Side-chain swaps in a nanobody against adenylate kinase

The target is adenylate kinase from Chromohalobacter salexigens: MRLILLGAPGAGKGTQAQFICERFDIPQISTGDMLRAAVKEGSELGLKVKEIMNSGGLVSDDIIIALVKERIAQPDCANGFLFDGFPRTIPQADAMKEANVKLDHVLEVAVDDEEIVTRLAGRRVHPGSGRVYHVDYNPPKEEGKDDVTGEALIQRDDDREATVRNRLSVYHEQTEPLVQYYREWAQQDPQTAPAYHRVEGTGSVEAIRQQVLTALEG

The starting binder is this nanobody, numbered sequentially along its chain: QGQLVESGGGLVQPGGSLRLSCADAGDNFGDYSMAWYRQAPGKERELVARIFLLGDTNYADFVKGRFTISRDNAKSTLYLQMNSLKPEDTAMYYCARFSGYGFGDSAPIYWGQGTRVTVSA

None of these binders has been made or tested, so every structure and outcome is computed rather than measured.

1. The first variant puts leucine in place of Asn28 in the binder's CDR1 loop and tyrosine in place of Phe52 in CDR2. Asn28 grazes target Asp84 and Gly85, while Phe52 rests against target Met53. With these swaps, the binder is predicted to hold the target less firmly, so the starting design remains the baseline. The variant has no reliably modelled position on the target, which leaves no contacts to explain the loss.

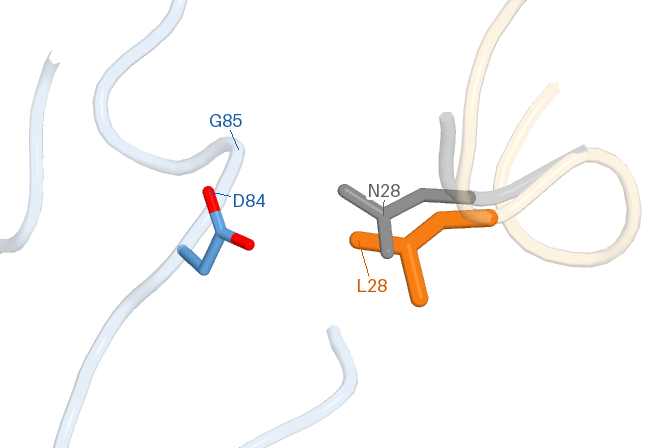
Leucine (orange) in place of binder Asn28 (gray), with the variant overlaid on the earlier pose and target Asp84 and Gly85 in blue. Throughout, dashed lines are the polar contacts of just the one model drawn; the description keeps to bonds found in a majority of the models.

2. This variant has aspartate in place of Ser106, a CDR3 residue that only brushes target Leu58. Once the swap is made, the binder is expected to bind more tightly, and Asp106 enters the baseline. The aspartate has just as little contact with Leu58. Elsewhere, binder Phe103 settles against target Met53 and Gly56, while binder Leu54, Tyr101 and Tyr110 lose some packing. The benefit may come indirectly, through an adjustment of the loop.

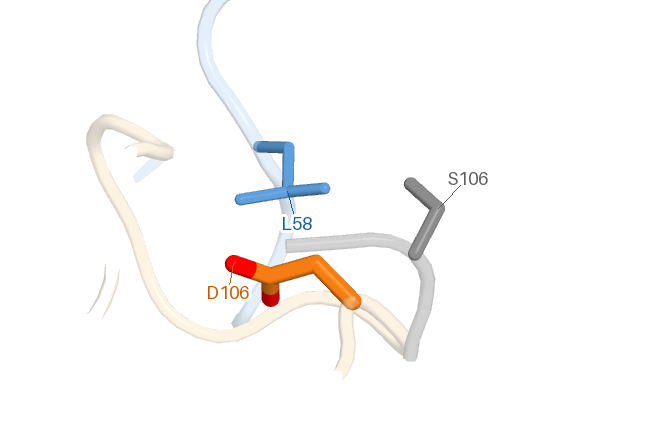
Aspartate in place of binder Ser106, shown with target Leu58.

3. Next come asparagine in place of Phe52 in CDR2 and tyrosine in place of Pro108 in CDR3. Phe52 lies against target Met53, and Pro108 has no lasting contact. In the prediction, the pair seems to help binding, and both swaps are carried forward. Asn52 still touches Met53 and adds a hydrogen bond to its backbone, while binder Leu53 and Leu54 close in on that methionine as Phe103 leaves it. Tyr108 finds no steady partner here. The new hydrogen bond is a plausible cause, though this variant cannot separate the swaps.

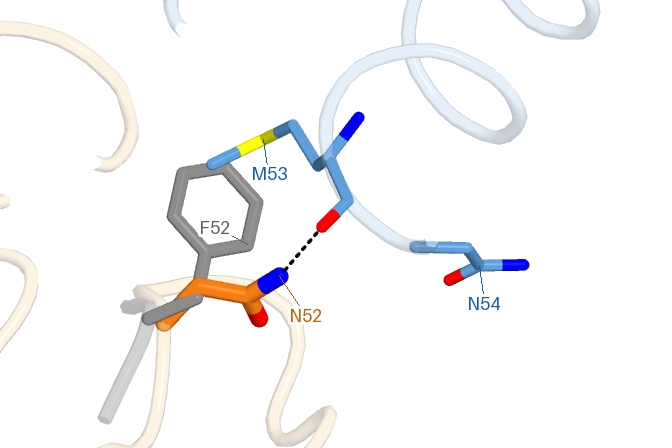
Asparagine in place of binder Phe52, shown with target Met53 and Asn54.

4. Aspartate goes in place of Tyr32 in CDR1, and asparagine in place of Asp56 in CDR2. Tyr32 leans on target Arg88, and Asp56 skims target Met53 and Asn54. With these swaps, the modelled binder holds the target less firmly, and the baseline stands. Asp32 forms a salt bridge with Arg88 and Asn56 hydrogen-bonds to Asn54, but binder Asp31 loses its backbone bond to Arg88 and its packing against target Gly32. The new polar pairs may not repay the loss of the ring and the disturbance next door.

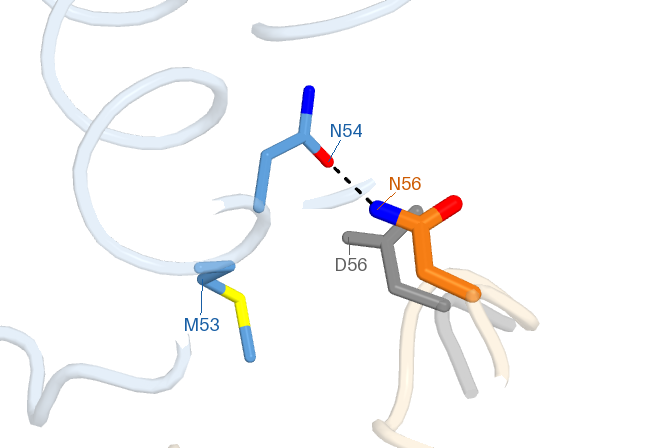
Asparagine in place of binder Asp56, shown with target Met53 and Asn54.

5. This variant carries lysine in place of Leu54 in CDR2 and asparagine in place of Gly104 in CDR3. Leu54 nestles against target Arg36, Val39 and Met53, whereas Gly104 has no stable contact. Once both are changed, the binder is predicted to bind far more loosely, and neither swap is kept. It docks differently, with neither new residue engaging the target steadily. Lysine probably suits this largely nonpolar patch poorly, especially beside a positive arginine, although losing the flexible glycine could also matter.

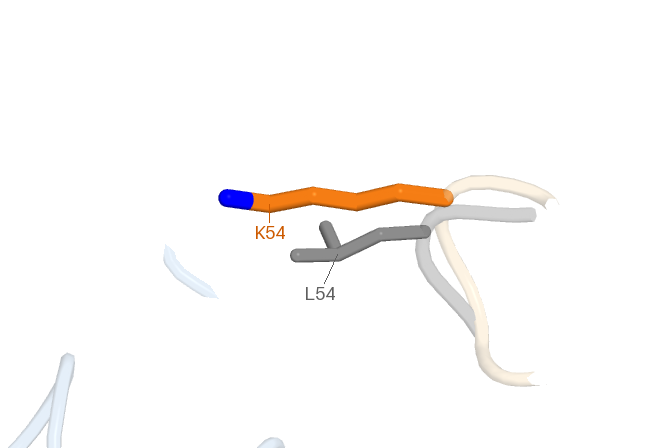
Lysine in place of binder Leu54, with the earlier binder overlaid on the new pose and no target residue near enough to draw.

6. Within CDR3, glycine goes in place of Phe103 and proline in place of Tyr108. Phe103 covers target Gly56 and makes backbone-to-backbone hydrogen bonds with target Gly57 and Leu58; Tyr108 has no regular partner. The computed result is that the pair seems to hurt binding, so the baseline is unchanged. The binder shifts, with Gly103 keeping the Gly57 bond and binder Asp105 taking up Gly56, while binder Asn52 loses its bond to target Met53. Trading a ring for glycine may loosen the loop, but the proline could share the blame.

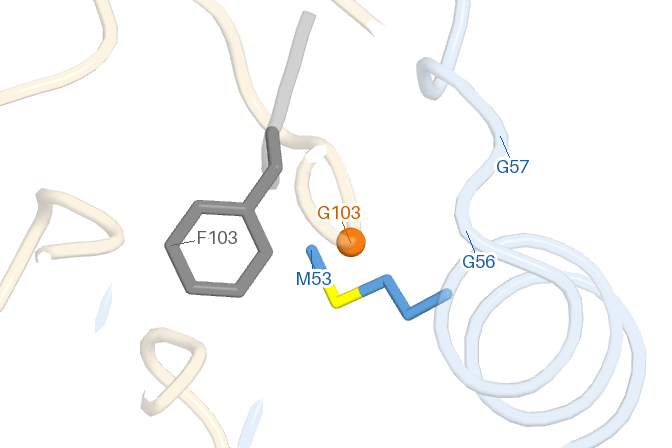
Glycine in place of binder Phe103, shown with target Met53, Gly56 and Gly57.

7. The swaps here are serine in place of Tyr32 in CDR1 and proline in place of Ser99 in CDR3. Both old residues meet target Arg88, Tyr32 by packing and Ser99 through a backbone hydrogen bond. With this pair, the binder is expected to hold the target much less firmly, and the variant is dropped. Pro99 preserves the backbone bond, but Ser32 makes no steady contact and binder Gly100 loses its own bond to Arg88. Removing the ring while stiffening CDR3 likely leaves the arginine poorly held.

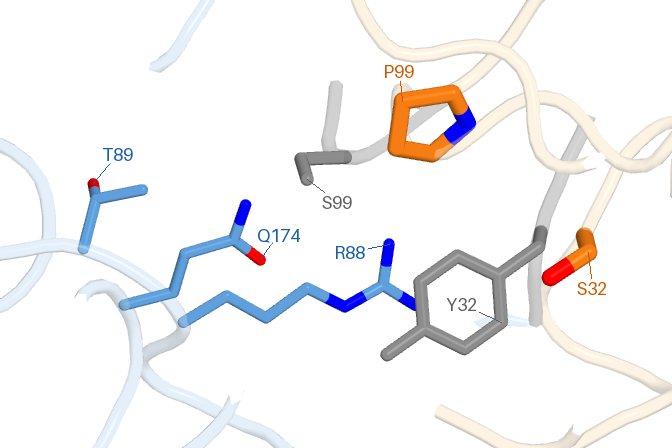
Proline in place of binder Ser99 and serine in place of Tyr32, shown with target Arg88, Thr89 and Gln174.

8. CDR2 receives tryptophan in place of Asn52 and histidine in place of Asp56. Asn52 touches target Met53 and bonds to its backbone, while Asp56 sits at the fringe of target Met53 and Asn54. Once these swaps are in, the modelled binder binds more loosely, so both are discarded. His56 stays peripheral, and Trp52 contacts Met53 without the hydrogen bond. Binder Leu53 also loses its hold on Met53 and its backbone bond to target Arg36, suggesting that the bulky indole displaces its neighbour.

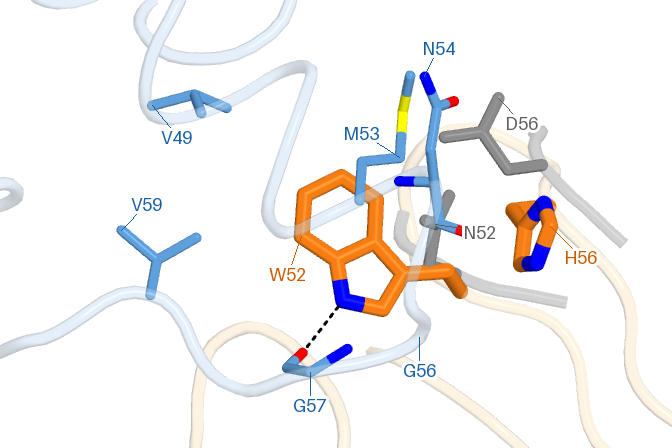
Tryptophan in place of binder Asn52 and histidine in place of Asp56, shown with target residues including Met53, Asn54 and Gly56.

9. This variant has glutamate in place of Asp31 in CDR1 and isoleucine in place of Gly100 in CDR3. Asp31 hydrogen-bonds to target Ser30 and the backbone of target Gly32, and both binder residues bond to target Arg88 through their backbones. By prediction, the pair seems to hurt binding, and the baseline stays. Glu31 keeps those contacts, adding a bond to target Thr31 and a salt bridge with Arg88. Ile100 reaches target Leu58 but gives up the Arg88 bond. Glycine may permit a backbone shape worth more than the added contacts.

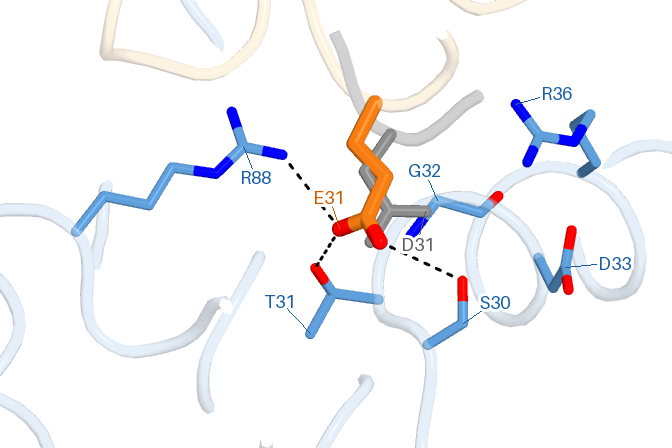
Glutamate in place of binder Asp31, shown with target residues including Ser30, Thr31, Gly32 and Arg88.

10. Tyrosine goes in place of Met34 in CDR1, and glycine in place of Ser99 in CDR3. Met34 has no sustained contact, and the Ser99 backbone bonds to target Arg88. With these swaps, the binder is predicted to hold the target more firmly, and both join the baseline. Gly99 retains the bond, while Tyr34 has no steady target partner either. The contacts do not explain the gain, which might reflect how the loops are shaped or supported.

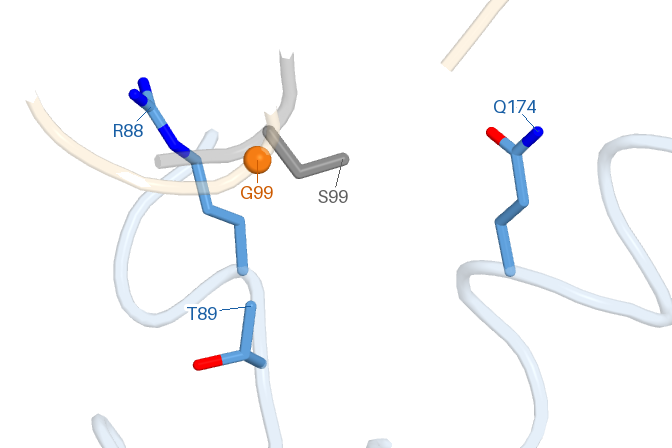
Glycine in place of binder Ser99, shown with target Arg88, Thr89 and Gln174.

11. Next are phenylalanine in place of Asn28 in CDR1 and glutamate in place of Tyr108 in CDR3. In the current baseline, Asn28 bonds to the backbone of target Asp84, and Tyr108 lies against target Thr89 and Pro91. Once the pair is introduced, the binder is expected to bind more loosely, so neither is retained. Phe28 rests on target Asp84 and Gly85 without the hydrogen bond, Glu108 loses the tyrosine's contacts, and binder Gly100 releases target Arg88. Any of these losses could contribute.

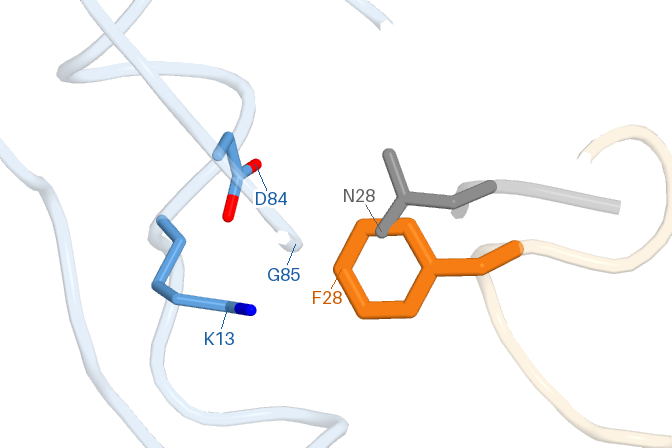
Phenylalanine in place of binder Asn28, shown with target Lys13, Asp84 and Gly85.

12. This variant combines tyrosine in place of Asp27 in CDR1 with tryptophan in place of Asn52 in CDR2. Asp27 sits near target Asp84, which is also negative, and Asn52 touches and hydrogen-bonds to target Met53. As modelled, the pair seems to hurt binding badly, and it is set aside. Tyr27 packs against Asp84 and bonds to it, while Trp52 again lacks the bond to the Met53 backbone. That missing bond is a likely cost, though a large ring at position 27 may add its own.

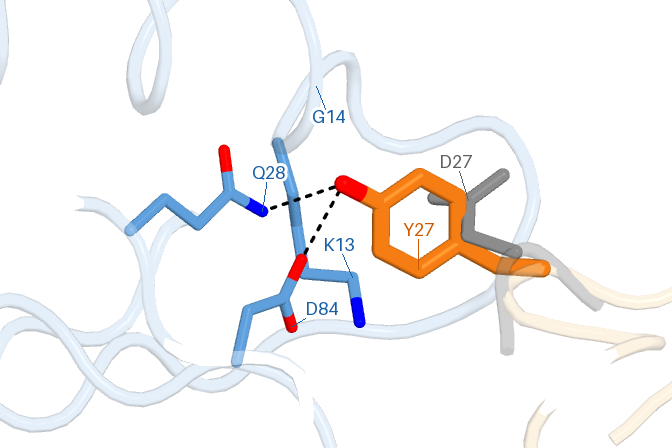
Tyrosine in place of binder Asp27, shown with target Lys13, Gly14, Gln28 and Asp84.

13. Valine goes in place of Asp27 in CDR1, and threonine in place of Ile109 in CDR3. Asp27 still faces the like charge of target Asp84, and Ile109 has no persistent contact. With these swaps, the binder is computed to hold the target more firmly, making this the new baseline. Neither new residue contacts the target steadily, and binder Phe103 loses its backbone bond to target Leu58. Removing charge repulsion without adding a large ring is a reasonable explanation, but Thr109 may contribute too.

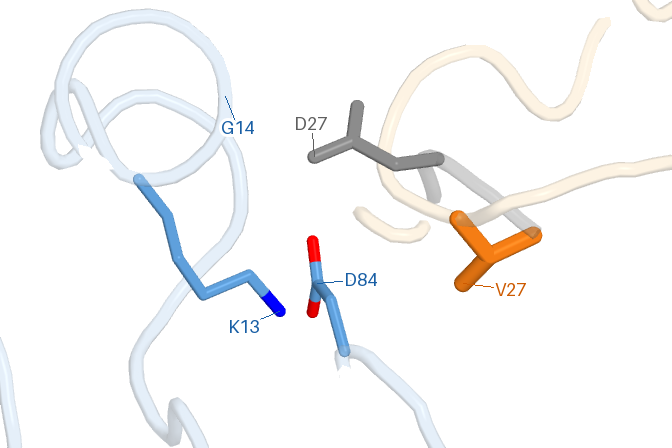
Valine in place of binder Asp27, shown with target Lys13, Gly14 and Asp84.

14. CDR1 takes aspartate in place of Gly30 and asparagine in place of Tyr32. The Gly30 backbone bonds to target Arg36, and Tyr32 lies against target Arg88. Once both swaps are made, the binder is predicted to bind much more loosely, and the baseline is kept. No trustworthy arrangement of the complex emerges, so the new contacts are unknown. Losing the tyrosine ring may again be costly, and position 30 may have little room for a side chain.

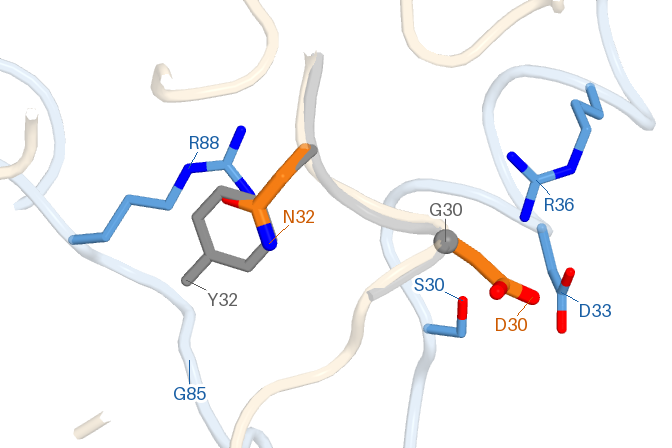
Aspartate in place of binder Gly30 and asparagine in place of Tyr32, overlaid on the earlier pose with target residues including Asp33, Arg36 and Arg88.

15. This variant has serine in place of Asn28 in CDR1 and tryptophan in place of Tyr101 in CDR3. Asn28 now only grazes target Asp84. Tyr101 sits among target Thr31, Leu35, Val59, Ile64, Phe86 and Arg88, hydrogen-bonding to Thr31 and pairing backbones with Val59. In the prediction, the swaps seem to hurt binding severely, and both are rejected. Ser28 has no steady contact. Trp101 keeps the packing and backbone pairing and reaches target Gln92, but the Thr31 bond disappears, as do bonds from binder Asn52 and Gly99 to target Met53 and Gln92, respectively. The larger ring probably strains the fit.

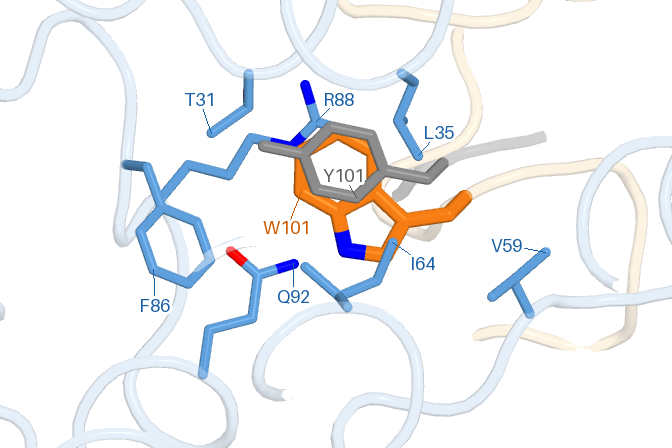
Tryptophan in place of binder Tyr101, among target Thr31, Leu35, Val59, Ile64, Phe86, Arg88 and Gln92.

16. The sole swap is leucine in place of Asn52, the CDR2 residue that touches target Met53 and bonds to its backbone. With leucine, the binder is expected to hold the target far less firmly, so Asn52 stays. The complex is too uncertain to read contacts from. Leucine is close to asparagine in size, but its side chain cannot hydrogen-bond, which suggests that the amide matters. The earlier phenylalanine and tryptophan may have partly compensated through broader packing.

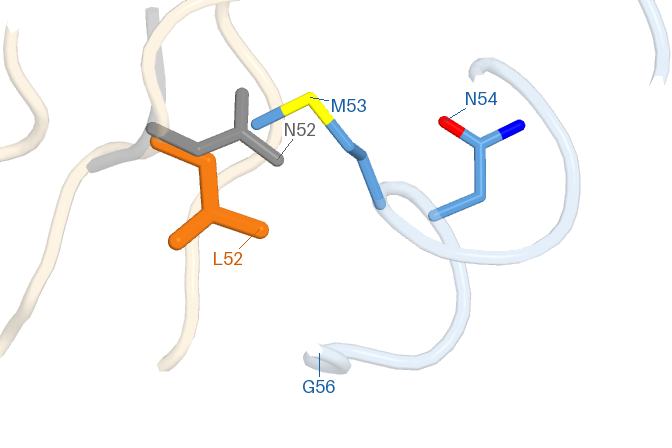
Leucine in place of binder Asn52, overlaid on the earlier pose with target Met53, Asn54 and Gly56.

17. Phenylalanine goes in place of Tyr101, the CDR3 residue that fills the mostly nonpolar pocket and hydrogen-bonds to target Thr31. Once this swap is made, the modelled binder binds more loosely, and the baseline keeps its tyrosine. Phe101 preserves the packing and the backbone pairing with target Val59 but cannot bond to Thr31. Because the side chains differ only by a hydroxyl, that bond is the likely difference, consistent with its loss in the tryptophan variant.

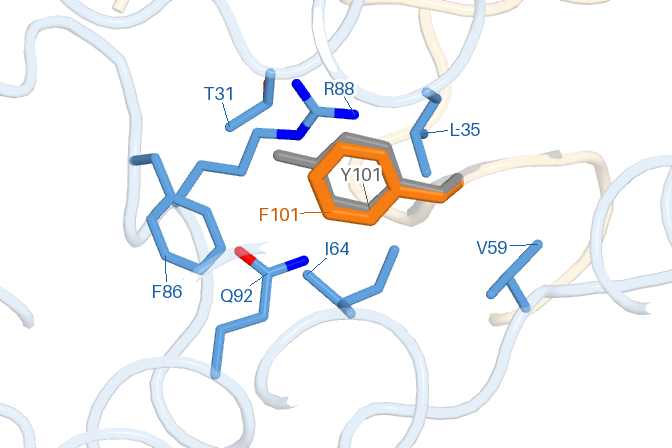
Phenylalanine in place of binder Tyr101, among target Thr31, Leu35, Val59, Ile64, Phe86, Arg88 and Gln92.

The best design overall is variant 13, which carries Val27, Tyr34, Asn52, Gly99, Asp106, Tyr108 and Thr109. It is predicted to bind far better than the starting nanobody, and its interface is modelled with confidence.

Its sequence is: QGQLVESGGGLVQPGGSLRLSCADAGVNFGDYSYAWYRQAPGKERELVARINLLGDTNYADFVKGRFTISRDNAKSTLYLQMNSLKPEDTAMYYCARFGGYGFGDDAYTYWGQGTRVTVSA

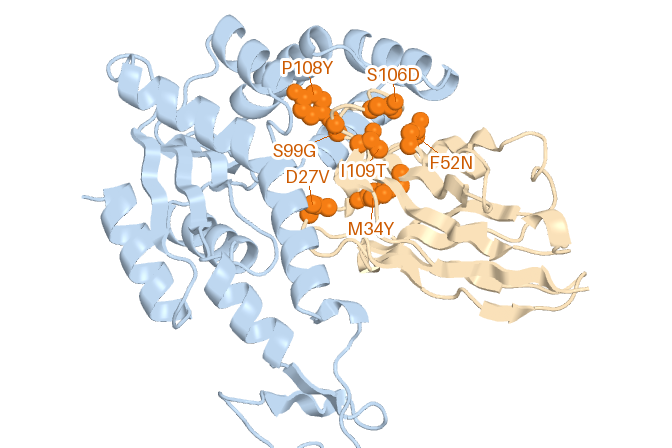
The whole final complex, with the target in pale blue, the binder in pale orange and the side chains that differ from the start as orange spheres.

Against this target, the predictions favor a tyrosine at binder position 101, with its ring among target Leu35, Val59, Ile64 and Phe86 and its hydroxyl bonded to target Thr31. They also favor asparagine at binder position 52, where a compact amide reaches the backbone of target Met53. Single swaps support both choices, as well as aspartate at binder position 106, whose effect appears indirect.

The remaining preferences come from paired swaps and are less certain. Around target Arg88, the predictions favor binder Asp31, the ring of Tyr32 and glycines at positions 99 and 100. They favor keeping binder Gly30 by target Arg36, and packing binder Leu54 against target Val39 and Met53, binder Phe103 against target Gly56, and binder Tyr108 against target Thr89 and Pro91. Near target Asp84, a small uncharged residue appears to suit binder position 27.

The predictions argue against nonpolar or bulky replacements for binder Asn52, a positive charge at position 54, small polar residues at 32, and either tryptophan or phenylalanine at 101. They also caution against gaining a salt bridge to target Arg88 at the expense of the binder's backbone hydrogen bonds to that residue.